# Fitting a minibinder to a DUF6664 protein

The surface covered here, on a DUF6664 domain-containing protein from Eubacteriales, is mostly helical. An acidic stretch runs past an exposed phenylalanine, while neighboring helices and loops offer a partly nonpolar patch and a mix of charges.

Target sequence: MAKDLSFSTFLDEYDTDFFDYLSKTSTACHSETRYKELTEKIKTLYEQYPNVRKVLDVDRPCELSAEECTALSEVLKCKNEIANLELKEVYFKGCIDCVSYLKKLSIL

Starting binder, 93 residues: SNMSLDELLDGARRLLNVAKYIIRNVQTGPLDPKTGEAEMAEADADMDALIAEARALGQIPEEQVAEAEKHFKRLLKKYQKIYDKVAAEVKAQ

Predicted starting complex, target first:
């Protein structure tokens, strides 16, 4: 029990730190036109279909109509594309960080 | 009305995920920072309530509940700090 709790809490700490890193890194793409288009579409869909936000972002079950299920699918598509844009920024940040690391080791 | 250690941990992790969703929604724009602030406070209160329920049921050794409380409250505080930075950036735009 105590050993299992200890190992479990380590992964929680890692998840928190990585989320912080992603939050900071993703700000680089906030000015991109496509990013703004996707976030505006999600905002509009959440305003039209408040239950879609509650299902996705609040841990609360509810029934959805066919129209709301279509909206849910559209939000998920937008979120996936946003994640791909952010993944690209994380990749480039990793490349930059690697150069800085190699400089500190006097390899570059 | 029973609560195992695993159920306490799962509930606490679900509340951490709720905090992450609030931060992301404010960061990406669907949620305004004022509403996000209130929802972050609600998630913190829900964490306190979950831990209090675990203690009231008395089915988990207190040392394990205290360890979980310390751990998850500290992590939720970290998410609050991230929220504050994100909200400040959004308000500055």
């Amino acid at each position: 029990m105590a050993k299992d709790l200890s190992f479990s809490t380590f992964l929680d700490e890692y998840d928190t730190d990585f989320f912080d890193y992603l939050s900071k890194t993703s700000t680089a793409c906030h000015s991109e036109t496509r990013y703004k288009e996707l976030t505006e579409k999600i905002k509009t869909l959440y305003e039209q279909y408040p239950n879609v936000r509650k299902v996705l972002d609040v841990d609360r079950p509810c029934e959805l109509s066919a129209e709301e299920c279509t909206a849910l699918s559209e939000v998920l598509k937008c979120k996936n594309e946003i994640a791909n844009l952010e993944l690209k920024e994380v990749y480039f940040k990793g490349c930059i960080d690697c150069v800085s690391y190699l400089k500190k080791l006097s390899i570059l | 009305s029973n609560m195992s250690l695993d159920e306490l941990l799962d509930g606490a992790r679900r509340l951490l995920n709720v905090a992450k969703y609030i931060i992301r929604n404010v960061q990406t724009g669907p949620l305004d920072p004022k509403t996000g602030e209130a929802e972050m406070a609600e998630a913190d209160a829900d964490m306190d309530a979950l831990i209090a329920e675990a203690r009231a049921l008395g089915q988990i050794p207190e040392e394990q509940v205290a360890e979980a409380e310390k751990h998850f409250k500290r992590l939720l505080k970290k998410y609050q700090k991230i929220y504050d930075k994100v909200a400040a950036e959004v308000k500055a735009q």

Every structure and outcome here comes from computation, with no binding measured. Each step mutates the incumbent, the best design so far, and is compared with it. Target residues are always marked as such; all others belong to the binder.

## 1. What does Y21R do?

Y21, in helix 1, rests against target D57.

Prediction: The modelled interaction gets far weaker, with no reliable placement of the binder. Arginine could pair with aspartate, but its length may not suit this spot.

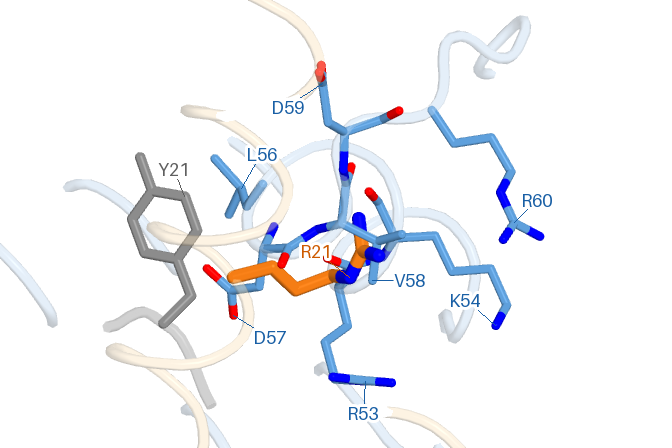
Y21R overlaid on the incumbent's pose near target D57, with the old side chain gray, the new one orange and target residues blue. Here and below, any dashes link polar atoms that lie close in one sampled model; a bond that most other predictions lack is treated as absent in the text.

## 2. How does F72N fare?

F72, in helix 3, only grazes target D12.

Prediction: This is a far poorer predicted binder, and its position is uncertain. So slight a contact hardly explains that; phenylalanine may support the binder's own fold.

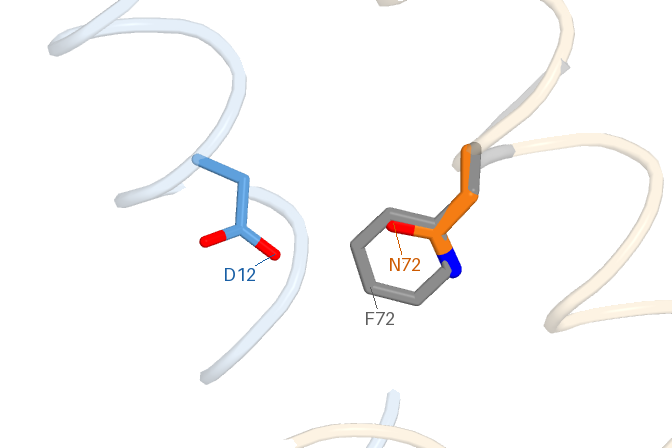
F72N overlaid on the incumbent's pose, beside target D12.

## 3. What follows from E39D?

E39, in helix 2, forms a salt bridge with target R53.

Prediction: The mutation is expected to hurt badly, leaving no dependable binding geometry. Aspartate keeps the charge but may be too short for the bridge.

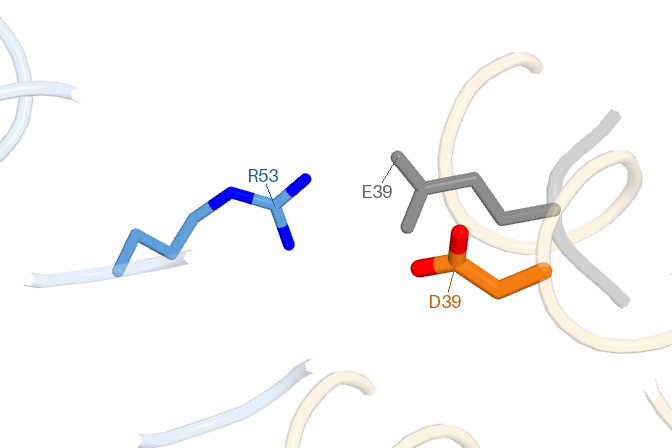
E39D overlaid on the incumbent's pose, with target R53.

## 4. What about Y21N?

The tyrosine lying against target D57 now becomes a small amide.

Prediction: The variant is predicted to bind far more tightly and becomes the incumbent. N21 still touches target D57 and adds a hydrogen bond to its backbone. A compact polar group seems to fit better than either tyrosine or arginine.

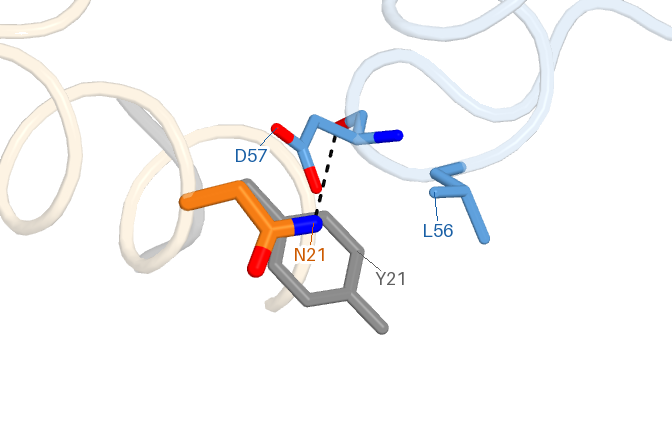
Y21N with target L56 and D57.

## 5. What do R13Y and H71K do together?

R13 in helix 1 hydrogen-bonds to target S8 and salt-bridges target D12. H71 in helix 3 touches target T9 and hydrogen-bonds to target D12.

Prediction: Modelled binding is about the same, so the incumbent stays. Y13 now supplies a hydrogen bond to target D12 and K71 the salt bridge, an exchange that may even out.

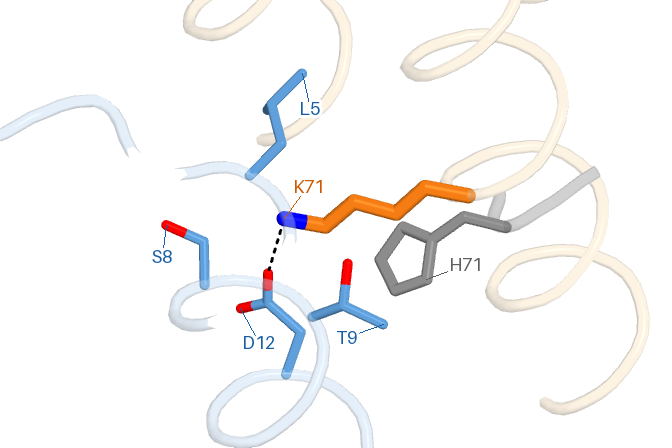
H71K with target L5, S8, T9 and D12.

## 6. How do K20Y and G29Y fare?

K20 in helix 1 lies against target F19, while loop residue G29 just brushes target K43.

Prediction: The pair is predicted to bind far more weakly. Each tyrosine touches the same partner as before, but R13 loses packing against target D12, and Q27 against target H30. The added bulk may shift helix 1, though neither mutation can be singled out.

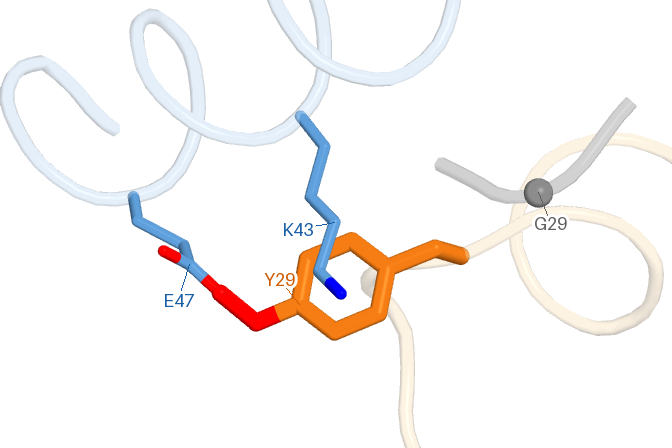
G29Y with target K43 and E47.

## 7. What does E39D do alongside N21?

In this incumbent, E39 pairs with both target R53 and target K54.

Prediction: Again the modelled interaction gets much weaker, with no trustworthy pose. The repeat suggests that glutamate's reach matters.

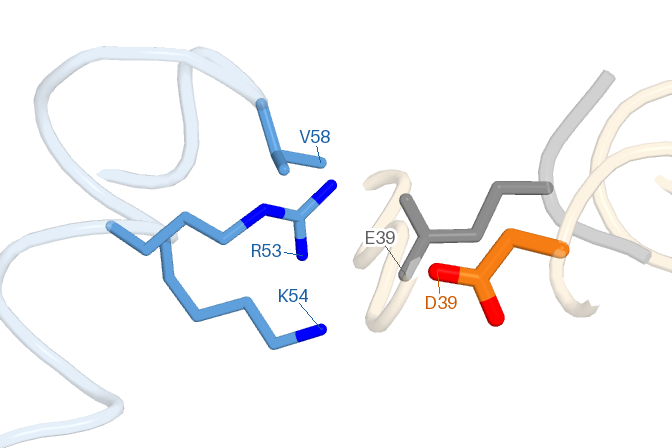
E39D overlaid on the incumbent's pose, with target R53, K54 and V58.

## 8. What happens with L75Y?

L75, in helix 3, sits against target D12 and E13.

Prediction: This is a much poorer predicted binder. Tyrosine also reaches target T16, but K78 loses its salt bridge to target D17. The larger ring may displace its neighbors.

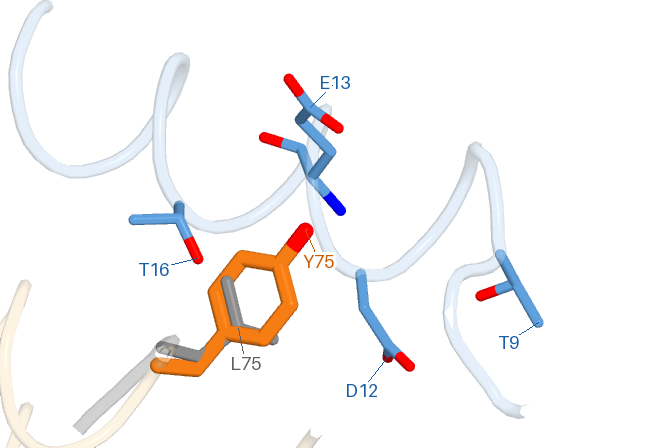
L75Y with target T9, D12, E13 and T16.

## 9. How does I82H compare?

Binder I82, in helix 3, contacts target F19 and D20.

Prediction: Histidine is expected to hurt greatly, and the binder cannot be placed with confidence. A polar ring probably suits the target's phenylalanine less than isoleucine does.

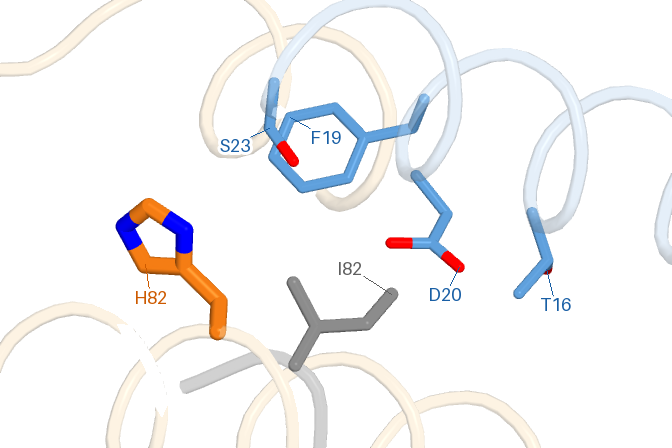
I82H overlaid on the incumbent's pose, near target F19 and D20.

## 10. What does E7T do?

E7, in helix 1, has no consistent contact with the target.

Prediction: Modelled binding is essentially unchanged, and the mutation is not kept. Threonine finds no lasting partner either.

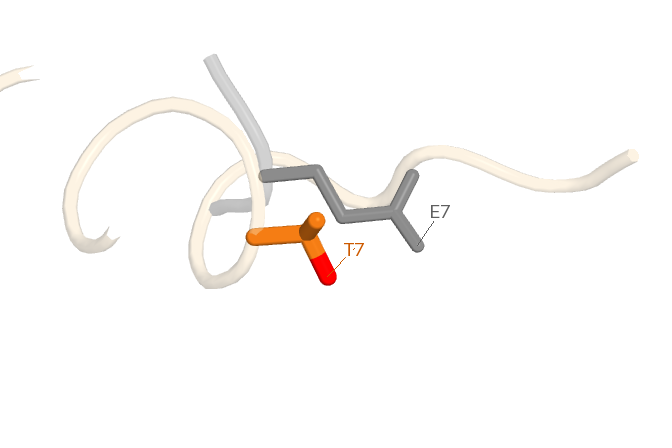
E7T, with no target residue near enough to draw.

## 11. What about F72R?

The phenylalanine that skims target D12 now takes a positive charge.

Prediction: The variant is predicted to bind far more weakly, without a settled pose. Both polar replacements fare badly, which fits a structural role for F72.

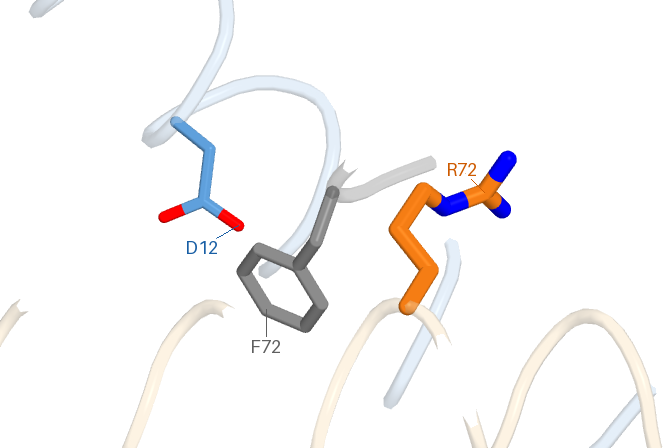
F72R overlaid on the incumbent's pose, beside target D12.

## 12. What comes of R14T and N25D?

In helix 1, R14 salt-bridges target D59 and N25 hydrogen-bonds to target D57.

Prediction: The modelled interaction gets stronger, and both mutations join the incumbent. T14 rests against target D59, while D25 pairs with target R53 but sits near the like charge of target D57. Q64 and E67 also gain contacts with target S6. This step alone cannot divide the credit.

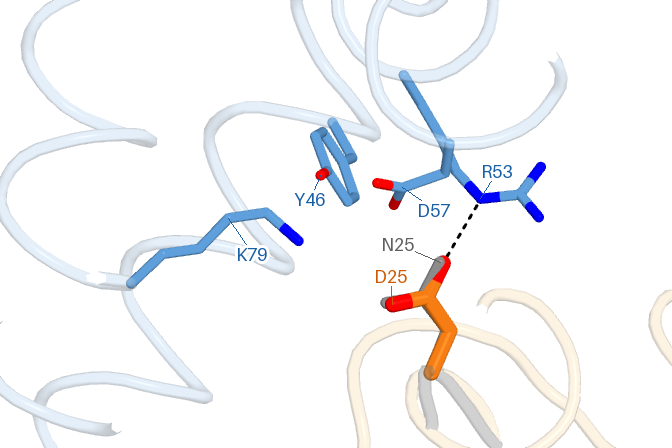
N25D with target Y46, R53, D57 and K79.

## 13. How do Q27S and Q64I fare?

Q27 in helix 1 hydrogen-bonds to the backbone of target S23 and touches target H30. Q64 in helix 3 meets target S6.

Prediction: Together they make a far poorer predicted binder. Both new side chains scarcely reach the target, and E67 loses its hydrogen bonds to target S6. The length of either glutamine, or both, may matter.

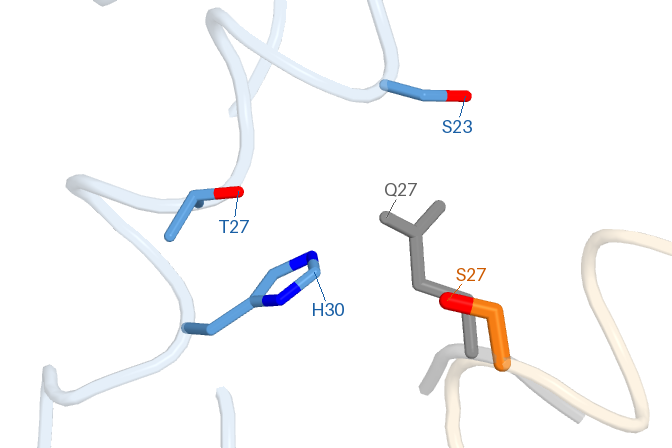
Q27S with target S23, T27 and H30.

## 14. What does the reversal D25N do?

D25 bridges to target R53, close to the negative target D57.

Prediction: Modelled binding holds about level, so D25 stays. Asparagine trades the salt bridge for a hydrogen bond to target D57. Since either residue serves, R14T probably accounts for most of the gain in step 12.

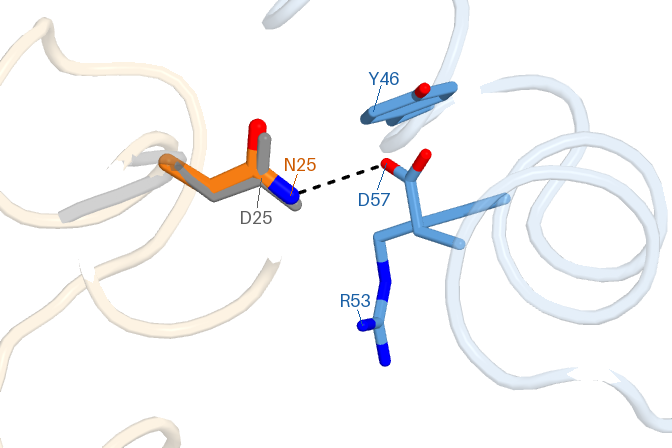
D25N with target Y46, R53 and D57.

## 15. What happens with K85R?

K85, in helix 3, has no steady partner in this incumbent.

Prediction: Little change is expected, and lysine is retained. Arginine salt-bridges target D20 and hydrogen-bonds to target S23, but lying against the positive target K24 may cancel the benefit.

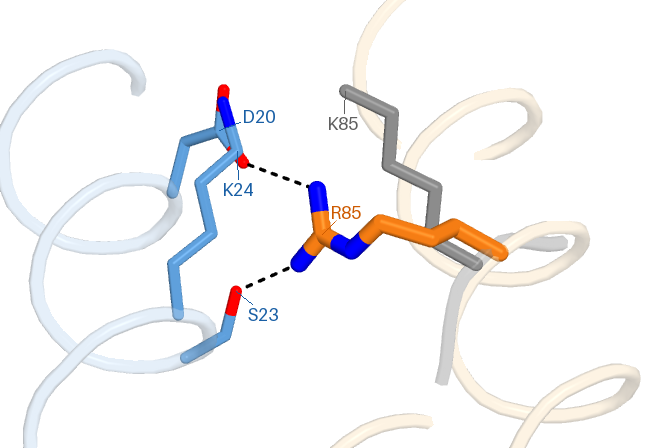
K85R with target D20, S23 and K24.

## 16. How does P30I compare?

Loop residue P30 nestles against target I42, K43 and Y46.

Prediction: This is a better predicted binder and the new incumbent. Isoleucine keeps those contacts and adds target T39, probably covering this partly nonpolar patch more fully.

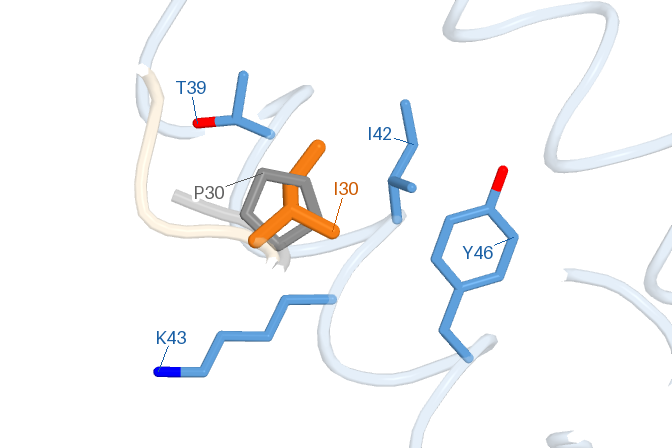
P30I with target T39, I42, K43 and Y46.

## 17. What do E42L and I82A do together?

E42 in helix 2 lightly touches target R60, and binder I82 lies against target F19 and D20.

Prediction: The modelled interaction gets far weaker. Neither new residue holds a target contact, and D25 and K78 lose their salt bridges. Lost packing at position 82 would fit step 9, but E42L may contribute.

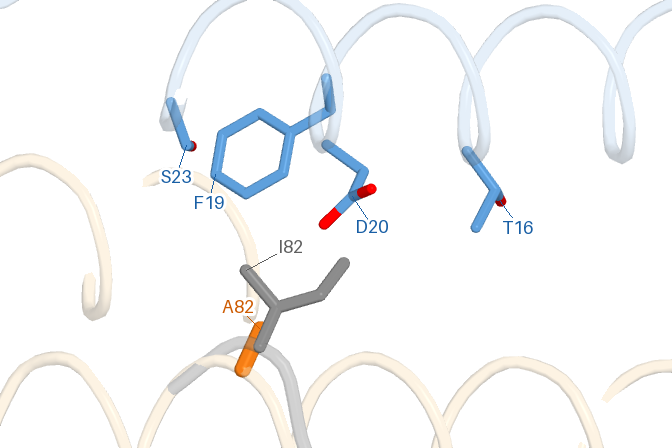
I82A with target T16, F19, D20 and S23.

## 18. What about R24N and Q64N?

R24 in helix 1 lies against target F19 and salt-bridges target E86. Q64 contacts target S6.

Prediction: The pair is expected to hurt. N24 still touches target F19 but lacks the bridge, and N64 loses steady contact. Either shortening could be responsible.

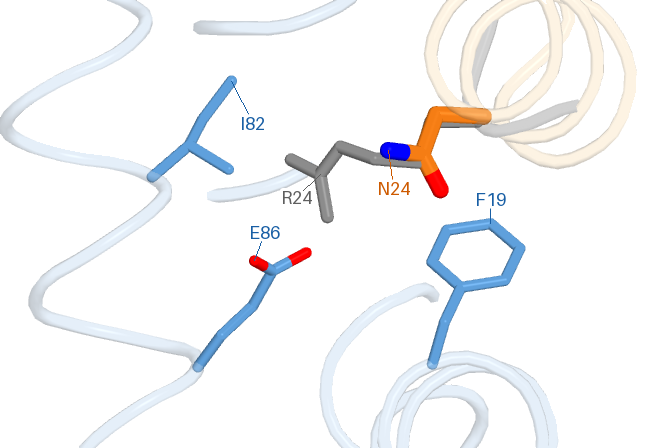
R24N with target F19, I82 and E86.

## 19. What does K20L do?

The lysine beside target F19 becomes a branched, nonpolar residue.

Prediction: The variant is predicted to bind much more weakly. Leucine keeps that contact, but Y79 loses its own with target F19, along with its hydrogen bond to target T16. Slender, flexible lysine may accommodate its neighbors better, which would also fit step 6.

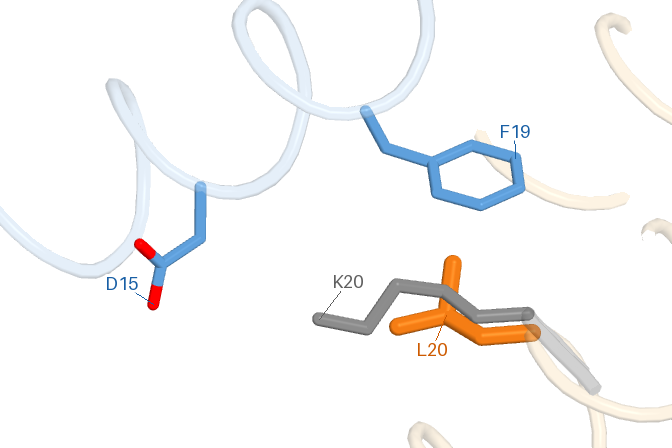
K20L with target D15 and F19.

## What this target wants

The best design, from step 16, carries R14T, Y21N, N25D and P30I, and is a far better predicted binder than the start.

Final sequence: SNMSLDELLDGARTLLNVAKNIIRDVQTGILDPKTGEAEMAEADADMDALIAEARALGQIPEEQVAEAEKHFKRLLKKYQKIYDKVAAEVKAQ

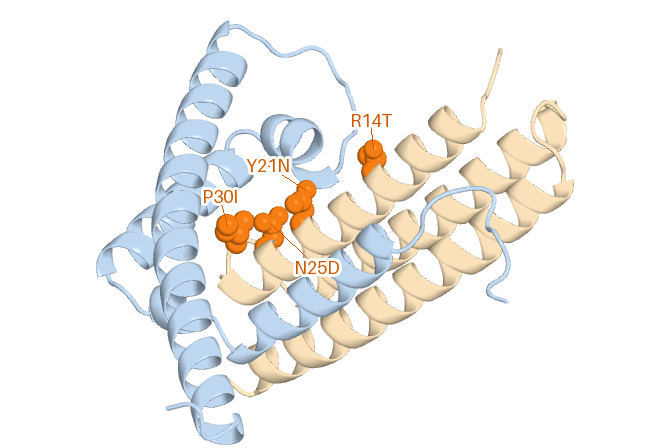
The final complex, with the target pale blue, the binder pale orange and side chains that differ from the start as orange spheres.

The predictions favor a compact asparagine at binder position 21 for the backbone of target D57, isoleucine at 30 for the patch around target I42, and probably threonine at 14. Around target F19 they favor keeping K20, binder I82 and probably R24. Position 39 appears to need glutamate's length to reach target R53. Along the target's acidic stretch, R13, R74 and K78 supply salt bridges, while H71 and Y79 add hydrogen bonds.

Positions 7, 25 and 85 tolerate the alternatives tried. The predictions argue against arginine at 21, polar replacements for F72, tyrosine at 75, leucine at 20 and histidine at 82, and against replacing Q27 and Q64 together with shorter side chains. On this surface, they favor a side chain of fitting length and shape over one that merely matches charge.